Engineer: The target is a CysO-cysteine peptidase from Planctomycetota, and the site spans a helix and nearby loops. The binder is a 90-residue miniprotein.

Target sequence: MLCIDKDKLSEIEKEARQSYPVECCGLLLGTNTSEKKVIEVRSIRNTNTERSHDRYEIEGREFIKADKEAARKGLQIIGIYHSHPDHPAIPSDFDTEHAWCGYSYLIAAVENGIKIEIRSWVFDDEKKVFQEEEINES

Starting binder: QQNGRRYRLYGLRGITLLIEKNKENPDLFDVYFKGDLENADETGYEEAPDDSYDPSWQSDIFTEEELRESMEDLDASPELIEKVIKLVKQ

Predicted structure:
Amino acid sequence: MLCIDKDKLSEIEKEARQSYPVECCGLLLGTNTSEKKVIEVRSIRNTNTERSHDRYEIEGREFIKADKEAARKGLQIIGIYHSHPDHPAIPSDFDTEHAWCGYSYLIAAVENGIKIEIRSWVFDDEKKVFQEEEINES
Amino acid sequence: QQNGRRYRLYGLRGITLLIEKNKENPDLFDVYFKGDLENADETGYEEAPDDSYDPSWQSDIFTEEELRESMEDLDASPELIEKVIKLVKQ
Repeated sequence: MLCIDKDKLSEIEKEARQSYPVECCGLLLGTNTSEKKVIEVRSIRNTNTERSHDRYEIEGREFIKADKEAARKGLQIIGIYHSHPDHPAIPSDFDTEHAWCGYSYLIAAVENGIKIEIRSWVFDDEKKVFQEEEINES
Repeated sequence: QQNGRRYRLYGLRGITLLIEKNKENPDLFDVYFKGDLENADETGYEEAPDDSYDPSWQSDIFTEEELRESMEDLDASPELIEKVIKLVKQ
């Protein structure tokens, strides 16, 4: 289960709309105890120059830098978010092939640059598939 | 000669590095990144066999300085950093 405040979801929705029709991506920073709790949202430049709806790439140096900055605040990276312009909020084949275990993959589908649907997924490394994760919005 | 030594550095807040010398330029390093939030193990390292490509790893090419900075940023101890660098360069 992923716990996230409305204002954090709104930040992601705003970025997804403003970036439309280009995919945006970023990191979910927070705590991972009995459940994941998002404390901060951090936008990250998508380095995938092909600009496809099913591909994003985060430079390793950016990921490590974000981890360091989160740790300084007593937080950690607990997830990755990205948008799907005009596609469902469901992991792509690319997402599945490159998935990391335990992280929340929060997908914001943006239909026609306006309608937003957000779903969260966690990769099951044994079954090699994403399983939908409940979002607890407060 | 090219020893092909590859080392896995793990337990860094769920982040694992897989490190080897770059085959095209021995002054550079291939660094592969993978997160696993379910295995927050003790920090450590191990020699890794030369495995098949796994697309879940993110990859980049680092100078030695960039590699050291990245390990420092992940809070690896200076002793661990020096040991891993030395082993990869052998």

Analyst: Every structure and outcome here is a computed prediction; nothing is measured.

Engineer: Take binder replacements L17M, I61E and E66W. L17 grazes target I64, while I61's backbone hydrogen-bonds to target R61 and E66 forms a salt bridge with it. Do you estimate that binding strengthens, weakens or holds?

Analyst: It weakens, by this estimate. W66 rests against R61, while M17 and E61 make no lasting contact. Losing the charge pair may matter, but the three effects can't be separated.

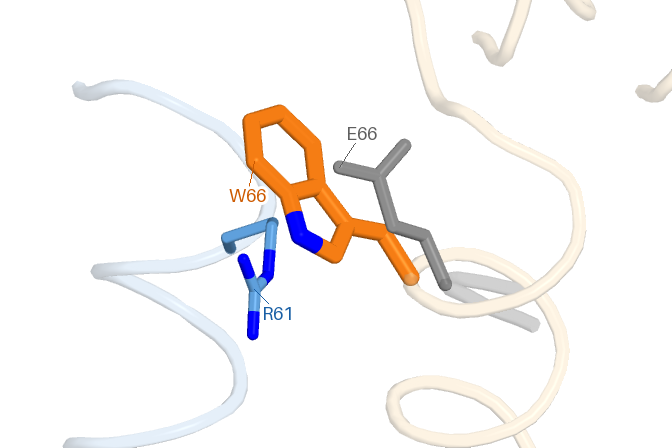
E66W beside target R61, with the old side chain gray, the new one orange and the target blue. These views use one predicted model apiece and draw its polar contacts as dashes; the discussion ignores those that don't recur across predictions.

Engineer: G35, in the binder's third strand, only brushes target W100, C101 and Y103. Is predicted binding better or worse after G35L?

Analyst: Worse, apparently. Leucine reaches target I77, W100 and Y103, but binder L37 loses target I78, G102 and a backbone hydrogen bond with C101. The bulk probably displaces L37's loop.

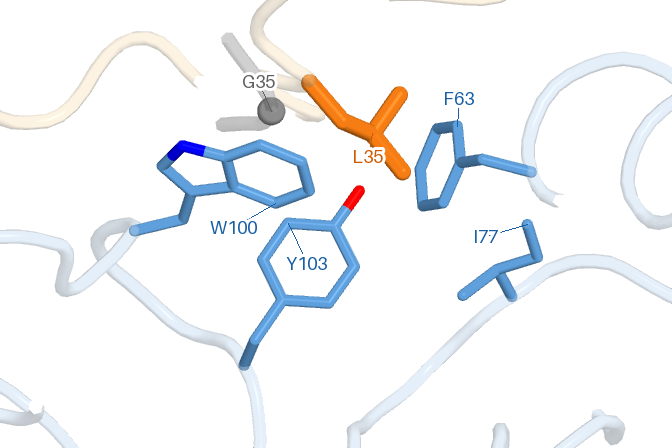
G35L among target F63, I77, W100 and Y103.

Engineer: Binder loop residue R13 pairs with target D67 and touches A71. Does R13F improve modelled binding, or is it a liability?

Analyst: It's a predicted liability. The ring meets D67 but cannot complement its negative charge, the likely cost.

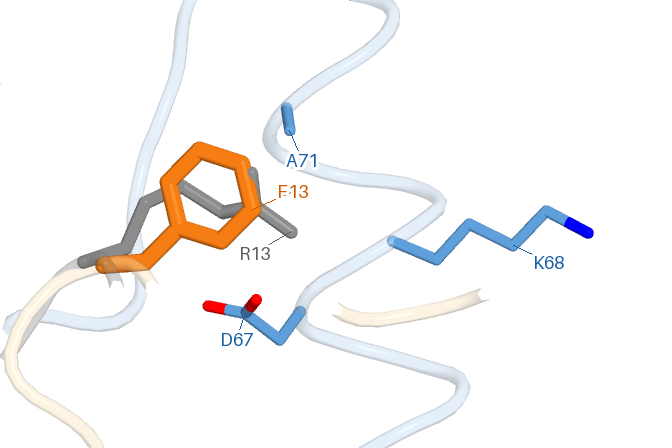
R13F near target D67, K68 and A71.

Engineer: Back to G35 and its faint contacts. Is the G35I mutant predicted to be the better binder?

Analyst: No, predicted worse. Isoleucine contacts target F63, W100 and Y103, and binder D60 gains a hydrogen bond to target G60. But binder L37 loses target I78 and its C101 bond, and binder E38 leaves target G102, again suggesting a disturbed loop.

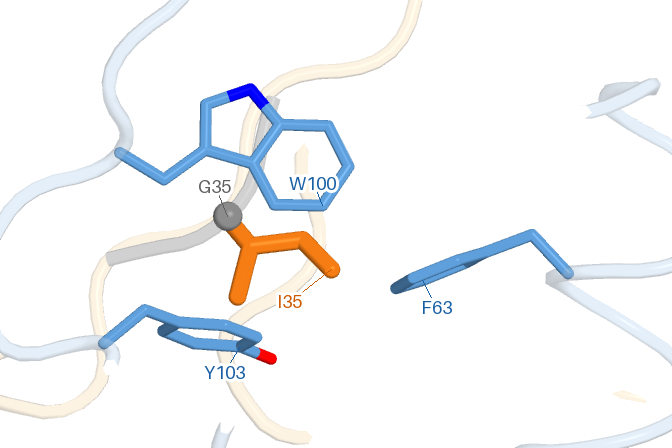
G35I with target F63, W100 and Y103.

Engineer: Q58, in the binder's fifth strand, lies against target W100. True or false: Q58L is expected to bind less tightly than the parent, our best design so far.

Analyst: True, far less tightly in the prediction. The mutant can't be placed reliably on the target, so contacts offer no explanation.

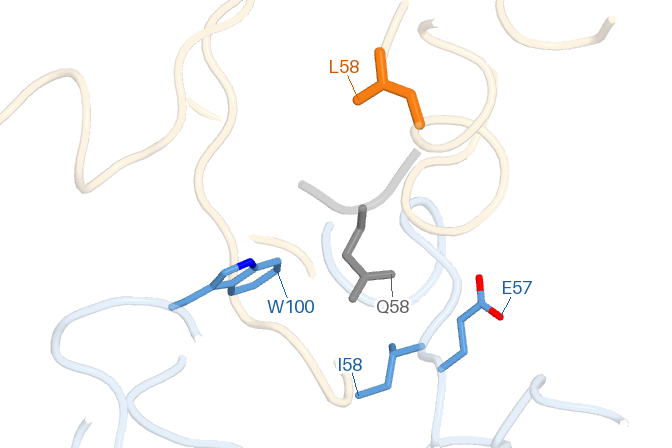
Q58L laid onto the parent's pose, with target E57, I58 and W100.

Engineer: F33, in the binder's third strand, touches target G60 and I64. What is your estimate for F33W?

Analyst: Binding strengthens, by this estimate, and this becomes the parent. Tryptophan spans target G60, F63 and W100, its larger ring plausibly filling that aromatic patch better. Target R61 swaps a salt bridge from binder D60 to E69, and D60 hydrogen-bonds to target G60's backbone.

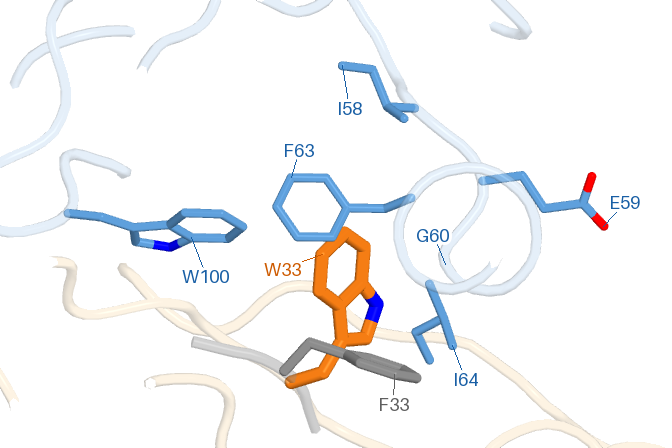
F33W with target I58, E59, G60, F63, I64 and W100.

Engineer: On this parent, G35 still skims target W100, C101 and Y103. Would G35V bind better or worse?

Analyst: Worse, as modelled. Valine meets target F63, W100 and Y103, but binder L37 loses target I78, a possible cost shared with leucine and isoleucine.

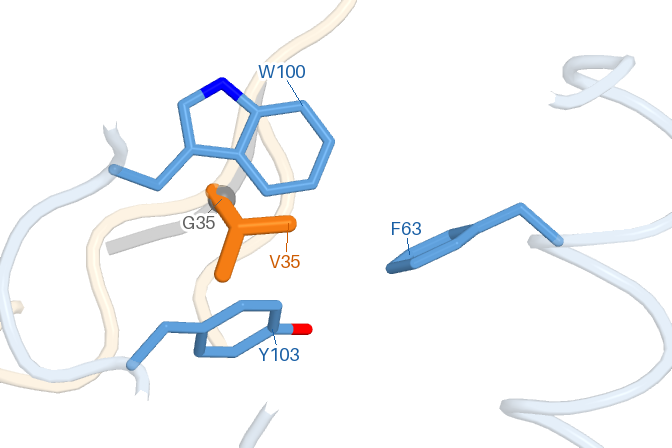
G35V against target F63, W100 and Y103.

Engineer: Now combine G35V with L12P and D60N. Binder L12, in the first strand, has no stable contact, and D60, in the fifth, bonds to target G60. Improvement or liability?

Analyst: It improves predicted binding, and all three carry forward. V35 makes the same aromatic contacts, and L37 still loses target I78, plus its C101 bond. P12 grazes target D67, which binder R13 now packs against. N60 keeps the G60 bond and touches target E59, where a neutral amide may suit better than an acid. Since valine alone hurts, the gain apparently needs one or both companions.

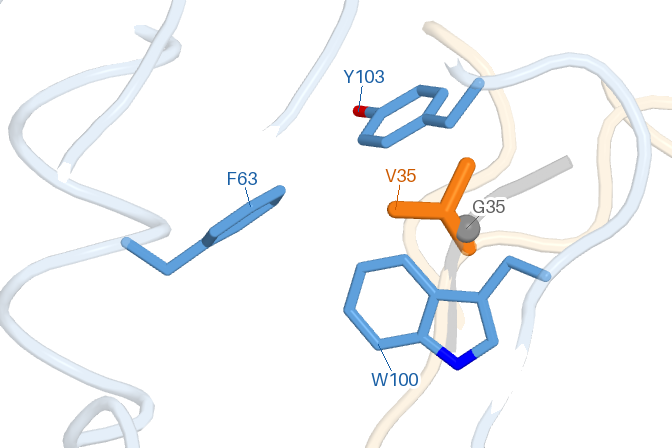
G35V in the triple mutant, with target F63, W100 and Y103.

Engineer: Binder R13 both packs and pairs with target D67. Is R13K predicted to be the better binder?

Analyst: No, predicted far worse. Lysine keeps the salt bridge but loses the packing. Arginine's broad, flat tip may matter beyond its charge, though that hardly explains so large a drop.

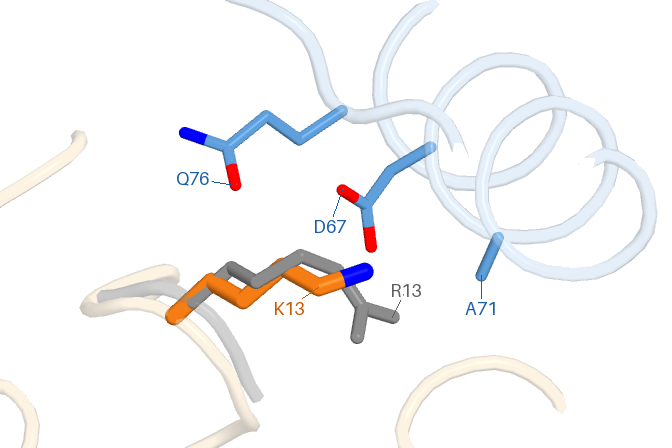
R13K near target D67, A71 and Q76.

Engineer: Take R13K with P12V and E66G. Binder P12 grazes target D67, and E66, in the binder's first helix, pairs with target R61. True or false: predicted binding is looser than the parent's.

Analyst: True, it is predicted far looser, with no dependable bound arrangement. R13K is damaging alone, and removing R61's partner may add to that.

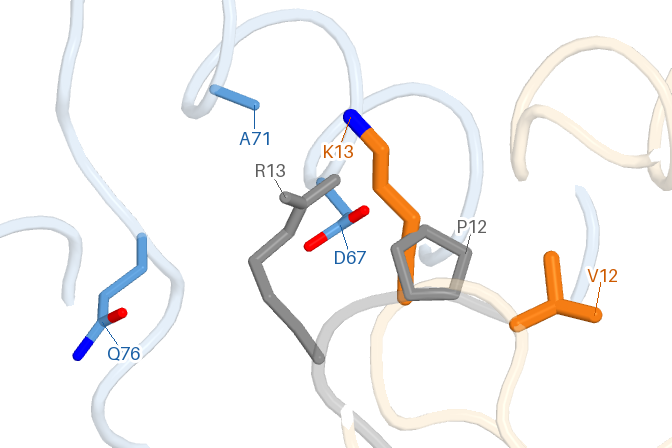
R13K and P12V laid onto the parent's pose, with target D67, A71 and Q76.

Engineer: Binder loop residue E38 sits near target D125, a like charge. Does E38D strengthen, weaken or preserve binding?

Analyst: Preserves it, by this estimate, and the parent stays. The shorter acid has no persistent contact, and binder S56 gains a backbone hydrogen bond with target E97. Any repulsion from D125 seems minor.

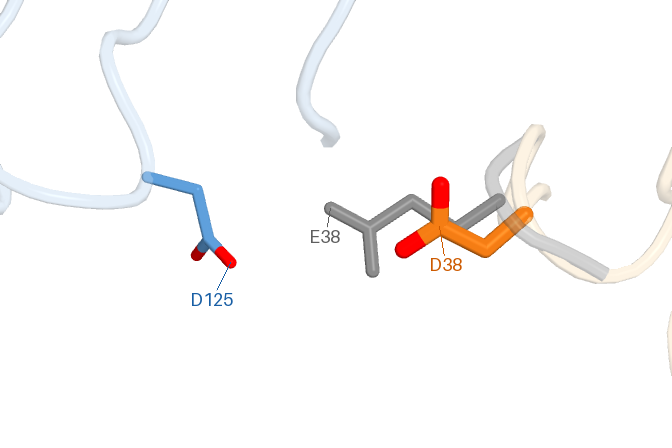
E38D beside target D125.

Engineer: Consider W33I, Q58F and N60D. W33 covers target I58, G60, F63 and W100; Q58 brushes target H98 and W100; N60 meets target E59 and G60. Better or worse?

Analyst: Worse, in the prediction. I33 touches target G60, F63 and I64, and F58 reaches target I58, F63, I80 and W100. D60 pairs with target R61 but sits near E59's like charge. The new contacts perhaps fail to repay losing the tryptophan and amide.

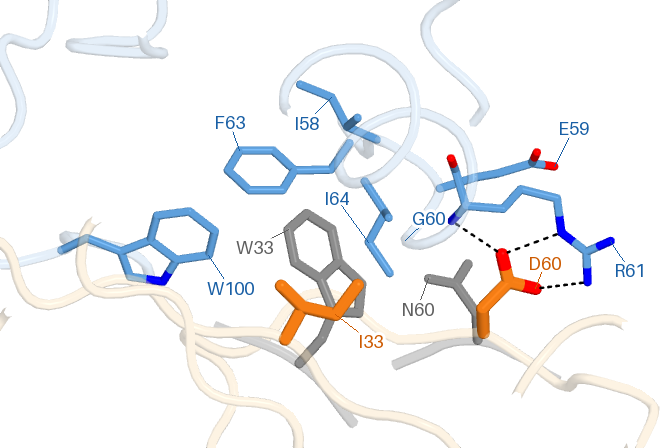
W33I and N60D with target I58, E59, G60, R61, F63, I64 and W100.

Engineer: Along the fifth strand, take Q58S, S59R and F62W. Q58 has only those light contacts, S59 nothing steady, and F62 leans on target R61. Do they help, or are they a liability?

Analyst: They improve computed binding and join the parent. W62 lies against target G60 and R61 and hydrogen-bonds to E59, which phenylalanine's ring cannot do. Binder L37 also gains target Y103. With S58 and R59 making no lasting contact, tryptophan is a plausible contributor, but no mutant isolates it.

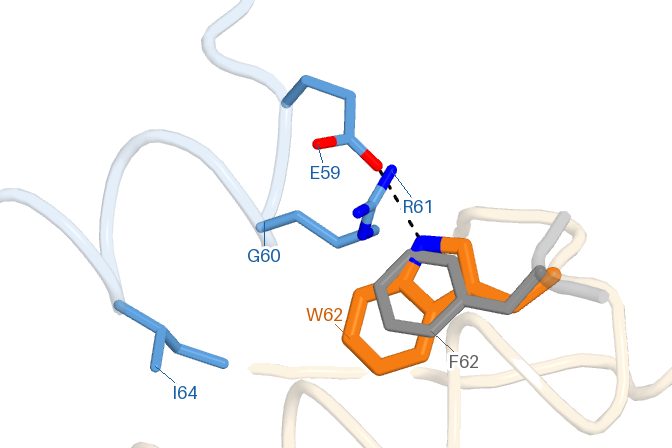
F62W with target E59, G60, R61 and I64.

Engineer: Binder V35 nestles among target F63, W100 and Y103. True or false: V35N loosens predicted binding.

Analyst: True, it is modelled as less tight. Asparagine keeps all three contacts and adds a hydrogen bond to Y103, which probably doesn't repay stripping water from an amide among aromatic rings.

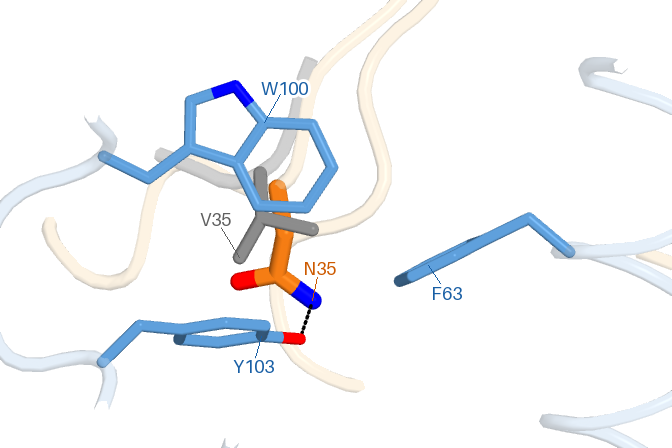
V35N among target F63, W100 and Y103.

Engineer: What is your estimate for L17A, K34S and L37K? L17 grazes target I64, K34 lies along target W100, and L37 covers target G102 and Y103.

Analyst: Binding weakens, by this estimate. S34 hydrogen-bonds to W100, but A17 has no steady contact and K37 only skims target C101. Binder V35, P55 and S56 each lose a contact too, suggesting that this edge of the interface loosens.

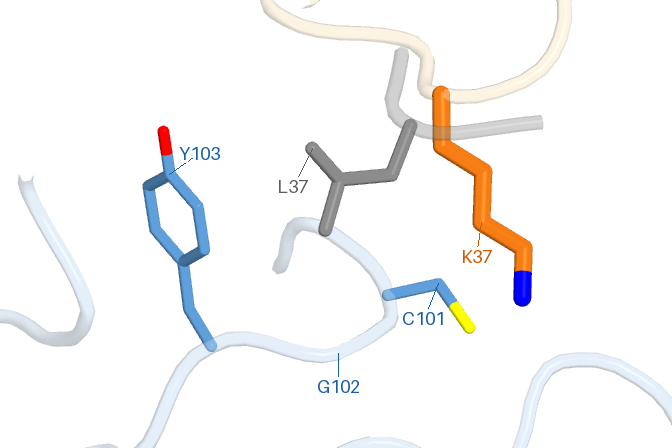
L37K near target C101, G102 and Y103.

Engineer: Binder R13 pairs with target D67, binder E66 with target R61, and binder E69 now has no stable partner. Better or worse after R13V, E66T and E69H?

Analyst: Far worse, as predicted, and no trustworthy placement emerges. Removing two salt bridges together is a reasonable suspect.

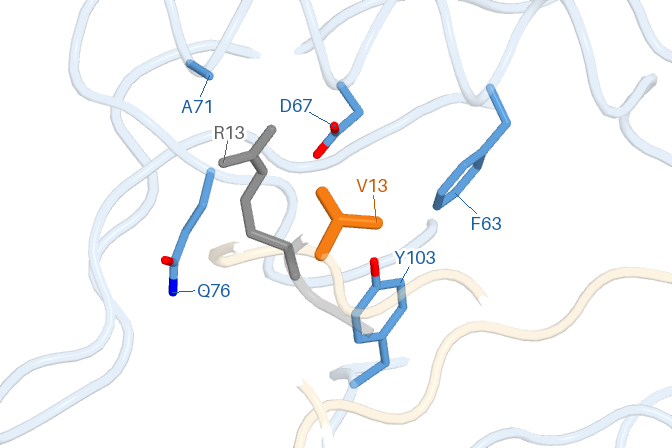
R13V laid onto the parent's pose, with target F63, D67, A71, Q76 and Y103.

Engineer: Take V35Y, S56W and E66D. V35 fills the aromatic patch, S56's backbone bonds to target W100, and E66 holds target R61. Improvement or liability?

Analyst: A large predicted liability. D66 keeps the salt bridge and W56 reaches target H98, A99 and F123, but Y35 retains only target Y103, and binder L37 loses target G102 and Y103. The two big rings may pry this side out of position.

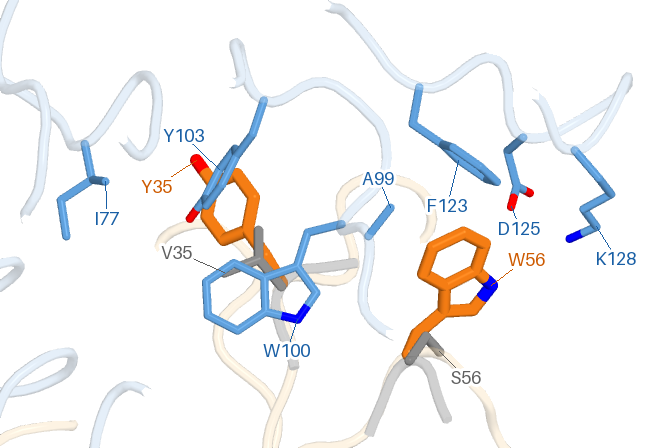
S56W and V35Y with target I77, A99, W100, Y103, F123, D125 and K128.

Engineer: Binder K34 touches target W100, binder P55 target E97, and binder N60 target E59 and G60. Is the K34I, P55Q, N60K mutant predicted to bind better?

Analyst: No, predicted worse. I34 keeps W100, but Q55 only brushes target E97 and H98, and K60 trades its contacts for a salt bridge with target E57. That pair seemingly can't offset the lost packing and hydrogen bond.

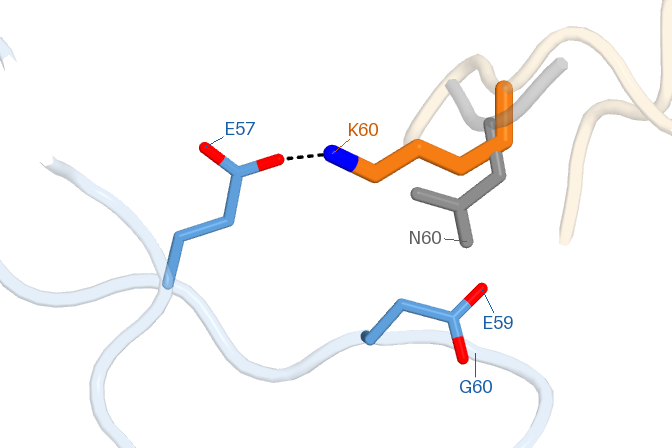
N60K with target E57, E59 and G60.

Engineer: Consider I15L, W62F and S70I. I15, in the second strand, touches target F63 and D67; W62 engages target E59, G60 and R61; S70 grazes target R61 and I64. True or false: predicted binding falls.

Analyst: True, it is computed to be less tight. L15 adds target I64 and I70 meets R61. F62 touches E59 and R61 but lacks the hydrogen bond and G60 contact, and binder N60 leaves E59. Those losses may outweigh the added packing.

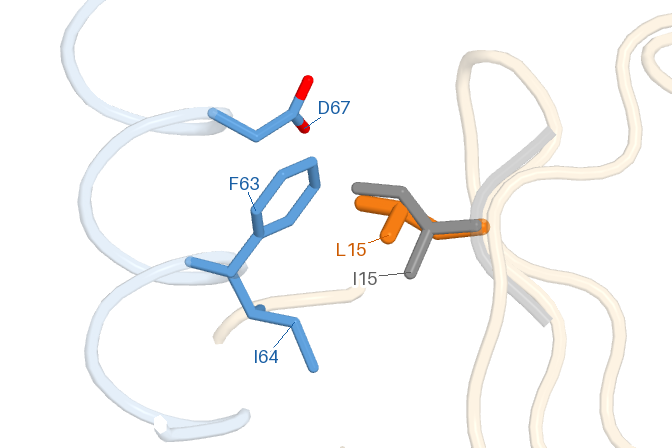
I15L with target F63, I64 and D67.

Engineer: Which design comes out best overall?

Analyst: The one carrying L12P, F33W, G35V, Q58S, S59R, D60N and F62W. It is predicted to bind far better than the start, with a confidently modelled interface.

Its sequence: QQNGRRYRLYGPRGITLLIEKNKENPDLFDVYWKVDLENADETGYEEAPDDSYDPSWSRNIWTEEELRESMEDLDASPELIEKVIKLVKQ

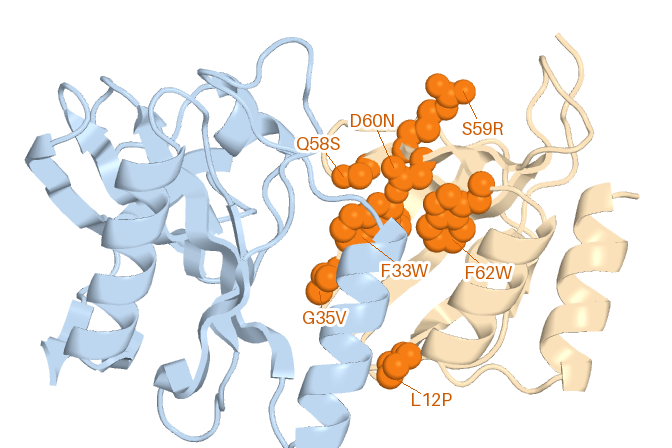
The final complex, with the target pale blue, the binder pale orange and side chains that differ from the start as orange spheres.

Engineer: So what does this target want from a binder?

Analyst: The predictions favor a hydrophobic center: binder W33 and V35 against target F63 and W100, flanked by binder K34 on W100, L37 on target G102 and Y103, and binder I15 and L74 on the target helix. Around it they favor charge pairs: binder R13, E66 and D73 with target D67, R61 and K68, respectively. Near target E59 and G60, they favor neutral hydrogen-bond donors, binder N60 and W62, though each arrives alongside other replacements.

They disfavor replacing binder R13, even with lysine, and putting leucine at 58 or asparagine at 35. Bulk at 35 tends to cost the neighboring loop its contacts, and even valine comes out ahead of glycine only in combination.